Student: The target is UPF0250 protein KJO69_11405 from Gammaproteobacteria: MTEATTEELWQFPCNMTFKAMTVARDGIENEVITEIQRHCPGDYSAQIKPSKNGNYYSVSVNIHFQSKAQVESVYKGVHQLDDVKMVL

The starting minibinder is: GLSKEIIRLFQRFQIYIRIYGKNSDKKYKKAADKATKLYNKFQSIDEEDDEKLEKIRDELIKLFLELTKGDDMVLDLLED

Predicted starting complex, target first:
């Protein structure tokens, strides 16, 4: 995907389910939400499911994004948390 | 509808390349070029033409899985 397609692909504001694969421990979803809030103020709830093959959680959060920069900030911020293995 | 699902897959693909792509690894550029061609095809398809849209969705999923092969975490997130 090139930058030329970004304007057509993304229309803001938009809702998107943010997903993270995390270490399976109590409170990890709150740390993810706290990081999301740093970039995208609001009240959030997380849905947590054990991963198919492992000892980690799939954490899902519905987010209302205002811009592509905000999307990238949330993804990069959560990706950098120690207990977050992947964001999608 | 199916058209919105496909838009979401393109968005996740673009984000994946942005976060995990490496300029030193040509597979990311090749995958991005293929995704651009699929996106151009997608834009010409009537949003009610489910047969053609399903083909685009399947091709994009296949491309995503080929790019992320050997990354079990991505597979788990896509199935979720």
């Amino acid at each position: 995907m090139t930058e030329a397609t970004t304007e057509e692909l993304w229309q803001f504001p938009c809702n998107m389910t943010f997903k993270a694969m995390t270490v399976a421990r109590d409170g990890i979803e709150n740390e993810v939400i706290t990081e999301i809030q740093r970039h995208c103020p609001g009240d959030y709830s997380a849905q947590i499911k054990p991963s198919k093959n492992g000892n980690y959680y799939s954490v899902s959060v519905n987010i209302h994004f205002q811009s592509k920069a905000q999307v990238e900030s949330v993804y990069k911020g959560v990706h950098q948390l120690d207990d977050v293995k992947m964001v999608l | 509808g199916l058209s919105k699902e496909i838009i979401r897959l393109f968005q996740r693909f673009q984000i994946y390349i942005r976060i995990y792509g490496k300029n030193s690894d040509k597979k990311y550029k090749k995958a991005a070029d293929k995704a651009t061609k699929l996106y151009n095809k997608f834009q010409s398809i009537d949003e009610e033409d489910d047969e053609k849209l399903e083909k685009i969705r399947d091709e994009l999923i296949k491309l995503f899985l080929e790019l992320t092969k050997g990354d079990d975490m991505v597979l788990d997130l896509l199935e979720d």

All structures and binding effects here are computed, not measured.

What happens on changing the binder's glutamine 14 to aspartate?

Tutor: Gln14, in helix 1, lies against target Met1 and Leu9 and hydrogen-bonds to Thr6, Trp10 and Lys68. The design outperforms the start in silico and becomes the reference. Asp14 retains the Trp10 bond and forms a salt bridge with Lys68, so charge pairing probably outweighs the lost contacts.

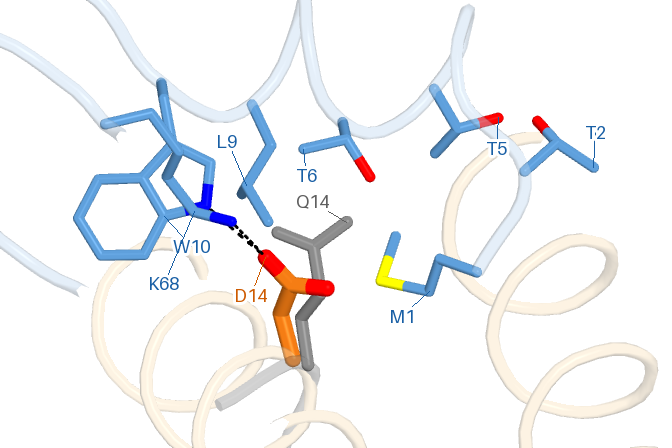
Glutamine 14 to aspartate, with the old side chain gray, the new one orange, and target residues including Trp10 and Lys68 blue. The close-ups each come from a single predicted structure, whose polar contacts are dashed; the text goes by what most predictions agree on, which may be fewer bonds.

Student: And aspartate 76 to asparagine, in helix 4?

Tutor: Asp76 touches target Met21 and Lys52, bonding to the latter's backbone. Predicted affinity is about the same, so the reference stays. Asn76 keeps only Met21, suggesting that the Lys52 contact matters little.

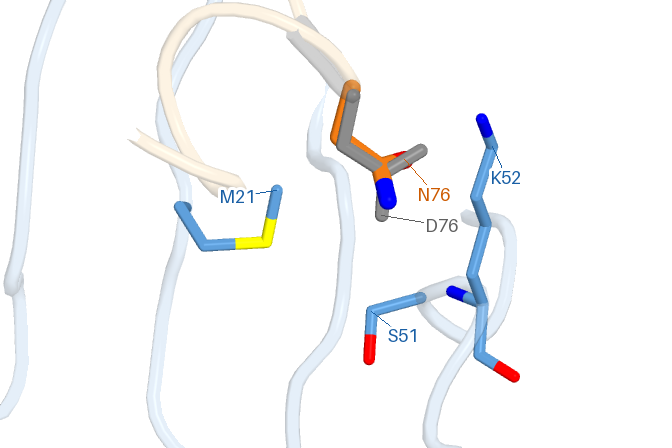
Aspartate 76 to asparagine, near target Met21 and Lys52.

Student: What about arginine 12 to leucine, aspartate 71 to asparagine and leucine 77 to phenylalanine together?

Tutor: Arg12 meets target Met16, Lys19 and Leu88 and bonds to the backbones of Thr17 and Leu88. Asp71, in a loop, grazes target Met86. Leu77 rests against target Lys19, Met21, Met86 and Leu88, its backbone bonding to Lys19. This design underperforms in silico. Asn71 settles against Met86 and Phe77 adds target Val87, but Leu12 touches only Leu88. The hydrogen bonds from positions 12 and 77 vanish, which may hurt, though no single change can be blamed.

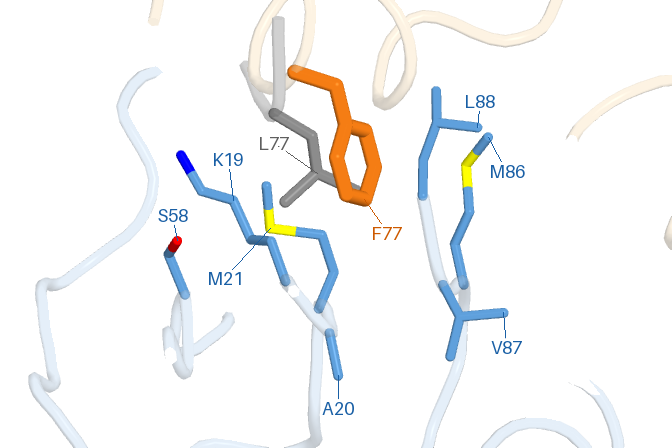
Leucine 77 to phenylalanine, among target Lys19, Met21, Met86 and Leu88.

Student: And leucine 77 to phenylalanine alone?

Tutor: From the same leucine contacts, predicted affinity is much lower, a larger drop than with the combination. The ring additionally reaches target Ala20 and Val87, but the Lys19 bond goes and binder Asp76 leaves target Met21. A rigid ring may fit poorly against these strands.

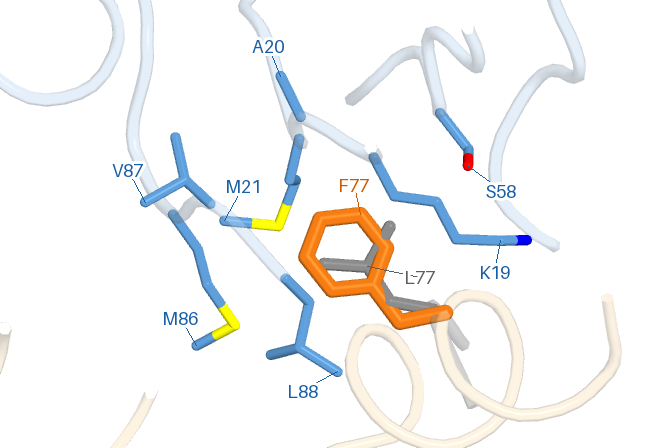
Leucine 77 to phenylalanine, with target Lys19, Ala20, Met21 and Val87.

Student: How does arginine 18 to lysine fare?

Tutor: Arg18 forms a salt bridge with target Glu72, near the like-charged Lys68. The design is level with the reference in silico and is set aside. Lys18 still touches Glu72, without the bridge, and sits near target Lys76. That bridge seems dispensable.

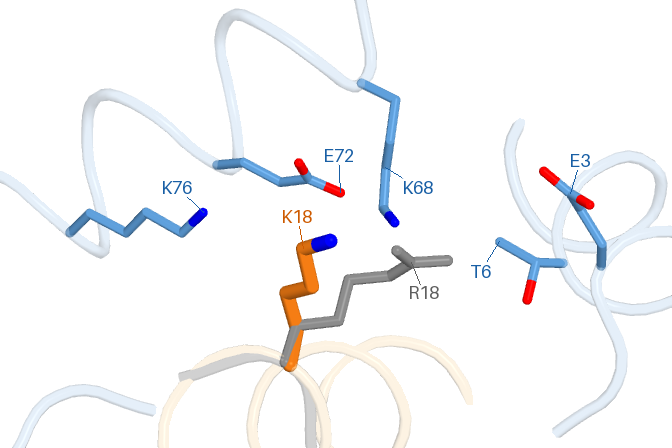
Arginine 18 to lysine, beside target Lys68, Glu72 and Lys76.

Student: What does glutamine 11 to phenylalanine do?

Tutor: Gln11 contacts target Leu9 and Trp10 and bonds to the Leu9 backbone. The change is predicted to impair binding severely. Phe11 trades Leu9 for target Met16, and binder Asp14 loses its salt bridge. The bulky ring may disturb how helix 1 sits.

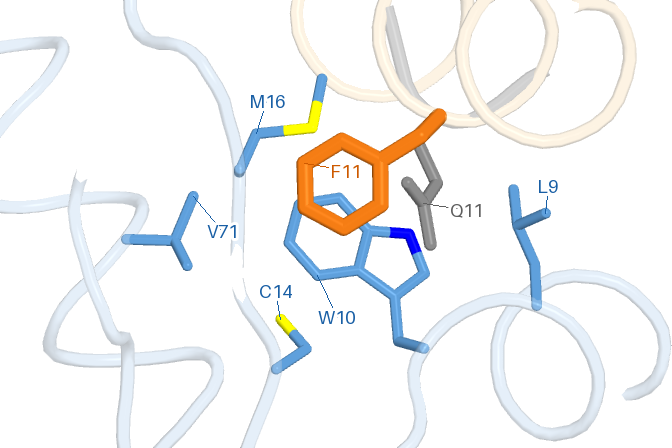
Glutamine 11 to phenylalanine, near target Leu9, Trp10 and Met16.

Student: And its neighbor, phenylalanine 10 to isoleucine?

Tutor: Phe10 lies against target Met1 and Leu9. Predicted affinity falls sharply. Ile10 touches the same residues, so its own contacts don't explain this. Binder Thr36 and Tyr39 lose contacts with target Thr2 and Met1 respectively, hinting that the ring helps seat the target's N-terminus.

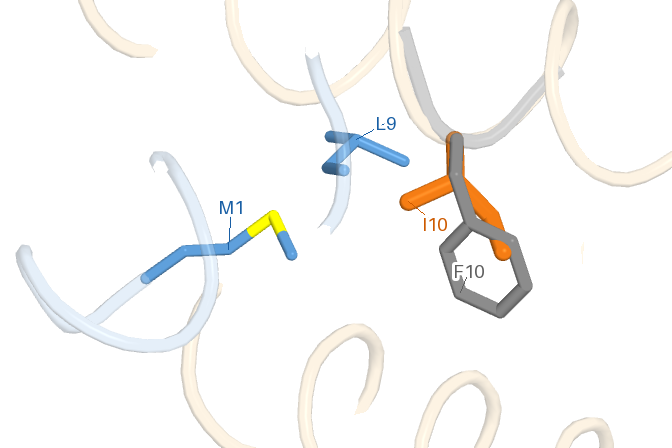
Phenylalanine 10 to isoleucine, with target Met1 and Leu9.

Student: Suppose we combine phenylalanine 10 to leucine, aspartate 14 to phenylalanine and glutamine 43 to threonine?

Tutor: Phe10 covers target Met1 and Leu9, Asp14 binds Trp10 and Lys68, and Gln43, in helix 2, hydrogen-bonds to target Glu8. The design underperforms by a wide margin in silico. Leu10 keeps only Leu9, Phe14 lies on target Thr2, Thr6 and Leu9, and Thr43 has no lasting contact. The lost polar pairings and packing could all contribute.

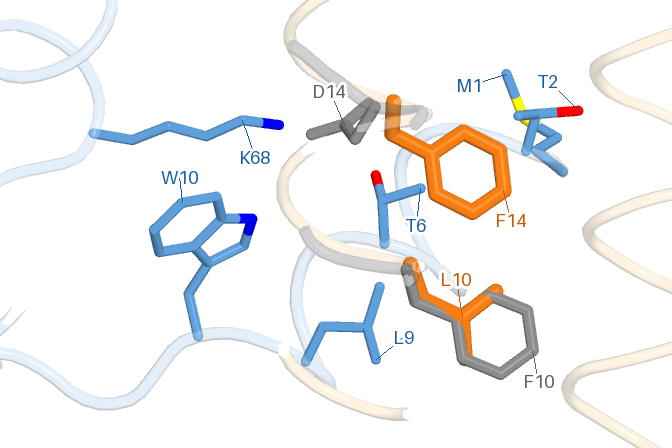
Aspartate 14 to phenylalanine and phenylalanine 10 to leucine, near target Met1, Leu9, Trp10 and Lys68.

Student: What of glutamine 11 to tyrosine, arginine 12 to phenylalanine and alanine 32 to valine?

Tutor: Gln11 and Arg12 bond to the target's backbone as before, while Ala32 only brushes target Met1. Predicted affinity is lower. Tyr11 adds target Met16 and bonds to the backbone of the target's own Gln11, and Val32 meets Met1. Phe12 touches Met16 and Leu88 but lacks arginine's hydrogen bonds, one possible cause among these changes.

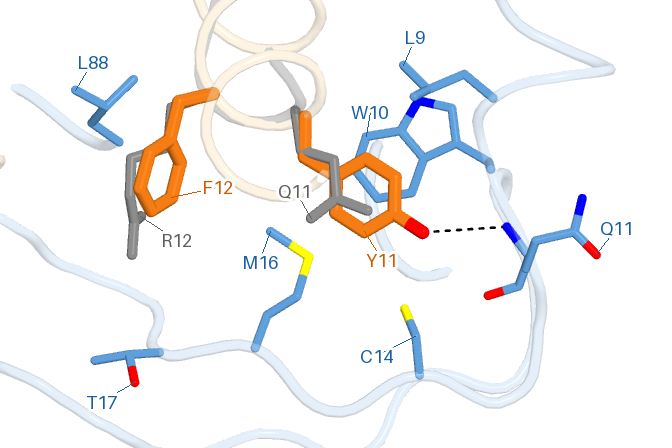
Arginine 12 to phenylalanine and glutamine 11 to tyrosine, with target Trp10, Met16, Thr17 and Leu88.

Student: How about leucine 77 to serine?

Tutor: Leu77 spans target Lys19, Met21, Met86 and Leu88. The change is predicted to impair binding. Ser77 reaches only Leu88, and is probably too small and polar to cover this largely hydrophobic patch.

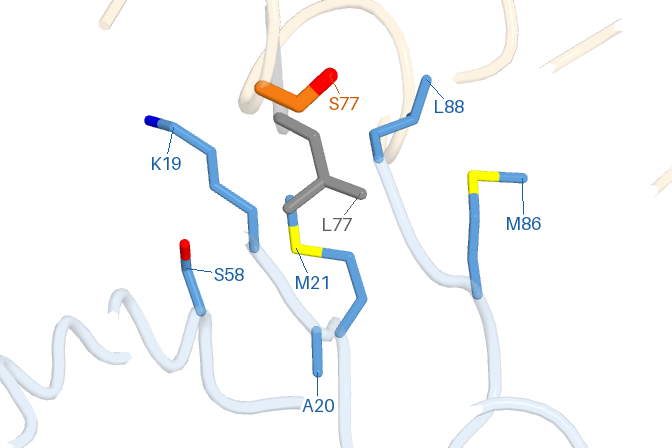
Leucine 77 to serine, among target Lys19, Met21, Met86 and Leu88.

Student: And glutamate 79 to alanine?

Tutor: Glu79 makes a salt bridge with target Lys52. Predicted affinity is essentially unchanged, and the reference stands. Ala79 has no stable contact, while binder Asp80 switches its bridge from target Lys19 to Lys49. These charge pairs look expendable or interchangeable.

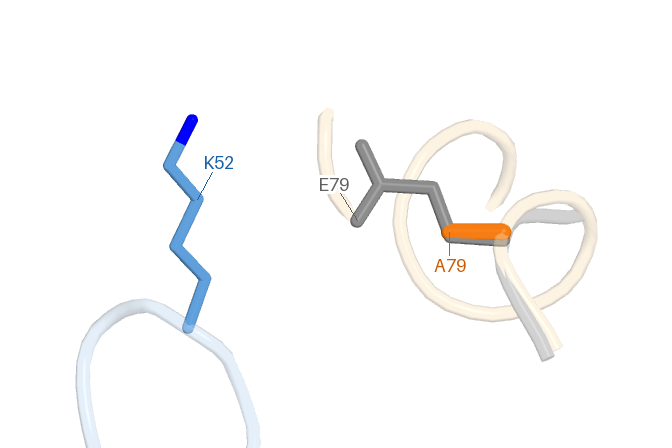
Glutamate 79 to alanine, beside target Lys52.

Student: What happens with leucine 77 to glutamine?

Tutor: This again replaces the leucine between target Lys19, Met21, Met86 and Leu88. The design underperforms in silico. Gln77 hydrogen-bonds to target Lys19 and Ser58 but loses Met86, and helix 1 gives up some packing. Polar bonds apparently don't repay the loss of a nonpolar side chain here.

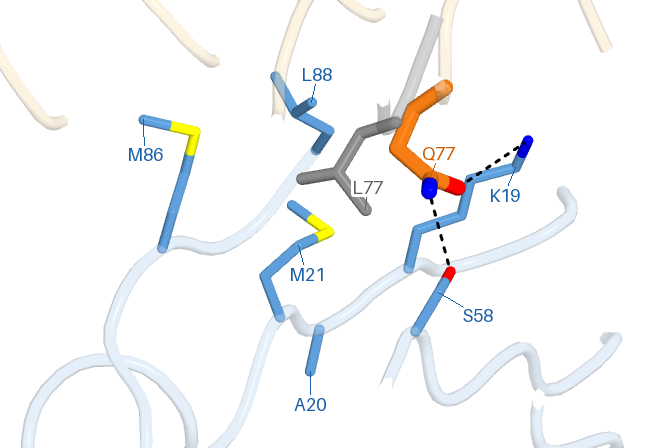
Leucine 77 to glutamine, near target Lys19, Ser58 and Met86.

Student: And isoleucine 15 to methionine?

Tutor: Ile15 nestles against target Trp10, Met16, Val71 and Tyr75. Predicted affinity is higher, making this the reference. Met15 exchanges Met16 for target Glu72, and binder Tyr20 gains packing on target Val87. An unbranched, flexible chain may fit better along the target's helix.

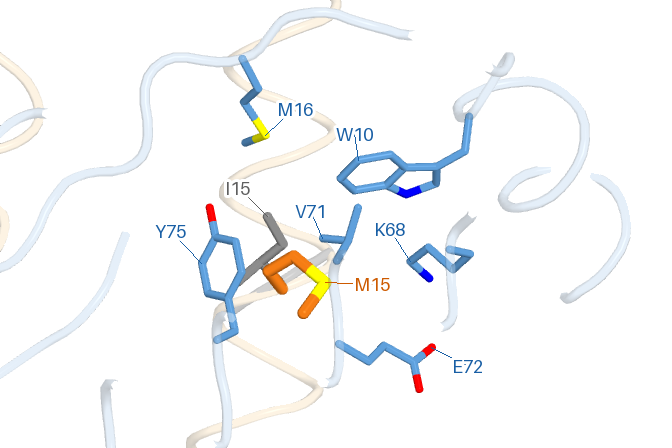
Isoleucine 15 to methionine, with target Trp10, Met16, Val71, Glu72 and Tyr75.

Student: What about glutamine 11 to lysine?

Tutor: Gln11 still touches target Leu9 and Trp10, with its bond to the Leu9 backbone. The design matches the reference in silico and is not kept. Lys11 loses the bond but keeps both neighbors and adds target Met16. So phenylalanine's trouble here was more likely its shape than the missing bond.

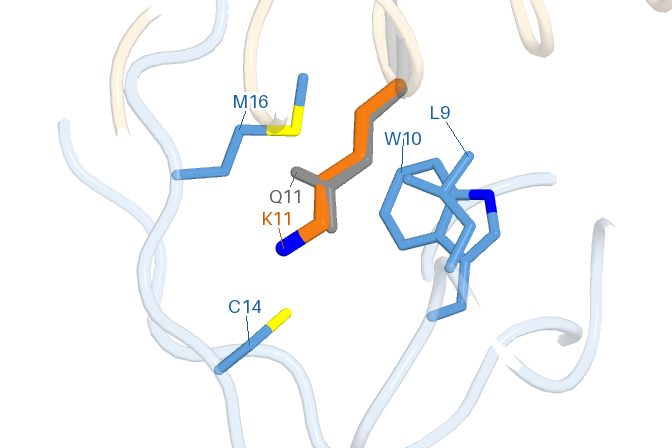
Glutamine 11 to lysine, near target Leu9, Trp10 and Met16.

Student: And glutamine 11 to lysine with arginine 18 to phenylalanine and leucine 77 to methionine?

Tutor: Gln11 sits at target Leu9 and Trp10, Arg18 pairs with Glu72, and Leu77 covers the patch around Met21. The combination is predicted to improve binding and becomes the reference. Lys11 again adds target Met16, Phe18 lies against target Glu72 and Lys76, and Met77 gains target Ala20 and Ser58 while giving up Met86 and the Lys19 bond. Binder Tyr16 and Thr68 now cover Met86. Since Lys11 alone was neutral, better packing at 18 or 77 is plausible, but neither is isolated.

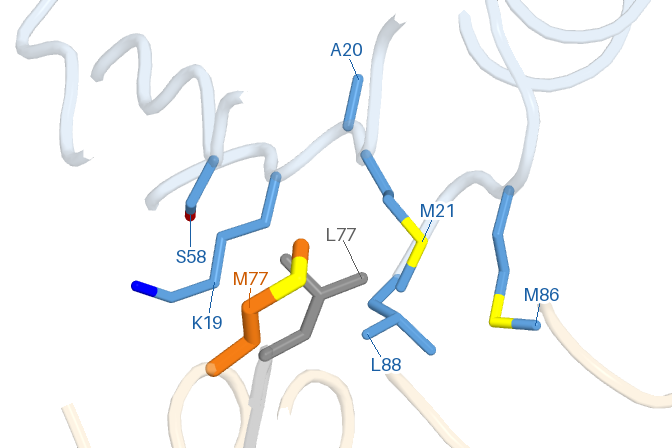
Leucine 77 to methionine, among target Lys19, Ala20, Met21, Ser58 and Leu88.

Student: What does arginine 12 to threonine do?

Tutor: Arg12 stretches across target Met16, Lys19 and Leu88, bonding to the Thr17 and Leu88 backbones. Predicted affinity is lower. Thr12 retains only Leu88 packing, and binder Tyr16 and Thr68 leave target Met86. Arginine's reach and hydrogen bonds seem worth the nearby positive charge of Lys19.

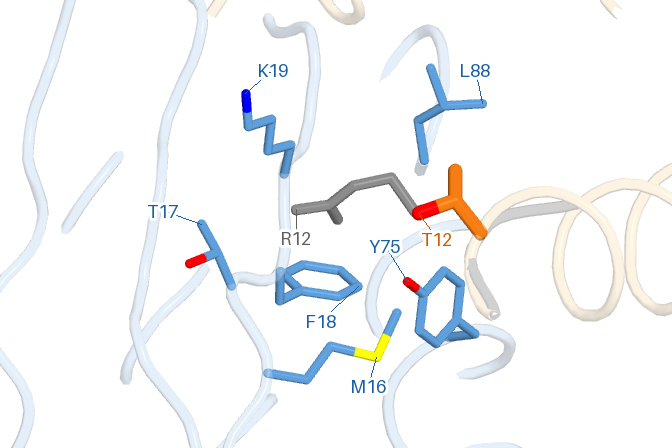
Arginine 12 to threonine, with target Met16, Thr17, Lys19 and Leu88.

Student: Which design is best overall?

Tutor: The one carrying Lys11, Asp14, Met15, Phe18 and Met77. It far outperforms the start in silico, with a confidently predicted interface: GLSKEIIRLFKRFDMYIFIYGKNSDKKYKKAADKATKLYNKFQSIDEEDDEKLEKIRDELIKLFLELTKGDDMVLDMLED

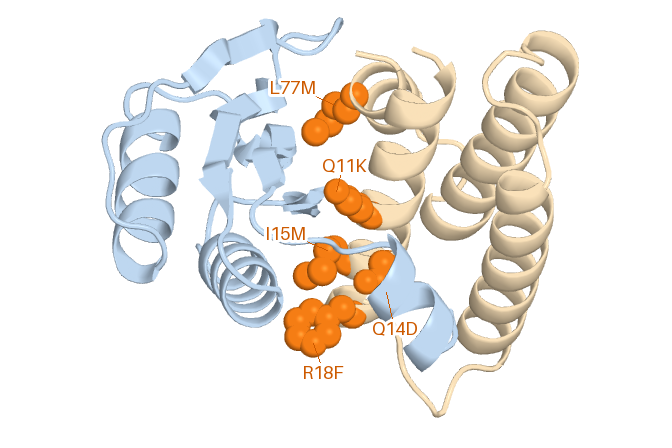
The whole final complex, with the target pale blue, the binder pale orange and side chains that differ from the start as orange spheres.

Student: So what does this target want from a binder?

Tutor: On helix 1, the predictions favor phenylalanine at 10 against target Met1 and Leu9, arginine at 12 bonding to the target's backbone, aspartate at 14 facing Lys68, and methionine at 15 between Trp10 and Tyr75. Position 11 accepts slender glutamine or lysine, and 18 needs no salt bridge. Binder Ile19, Tyr20 and Tyr39 also sit in the interface but were never varied.

On helix 4, they favor a flexible, nonpolar residue at 77, leucine or methionine, against target Met21 and Leu88, while the charges at 76 and 79 can each be spared. They disfavor rings at 11 and 77, polar residues at 77, and replacing Phe10 or Arg12.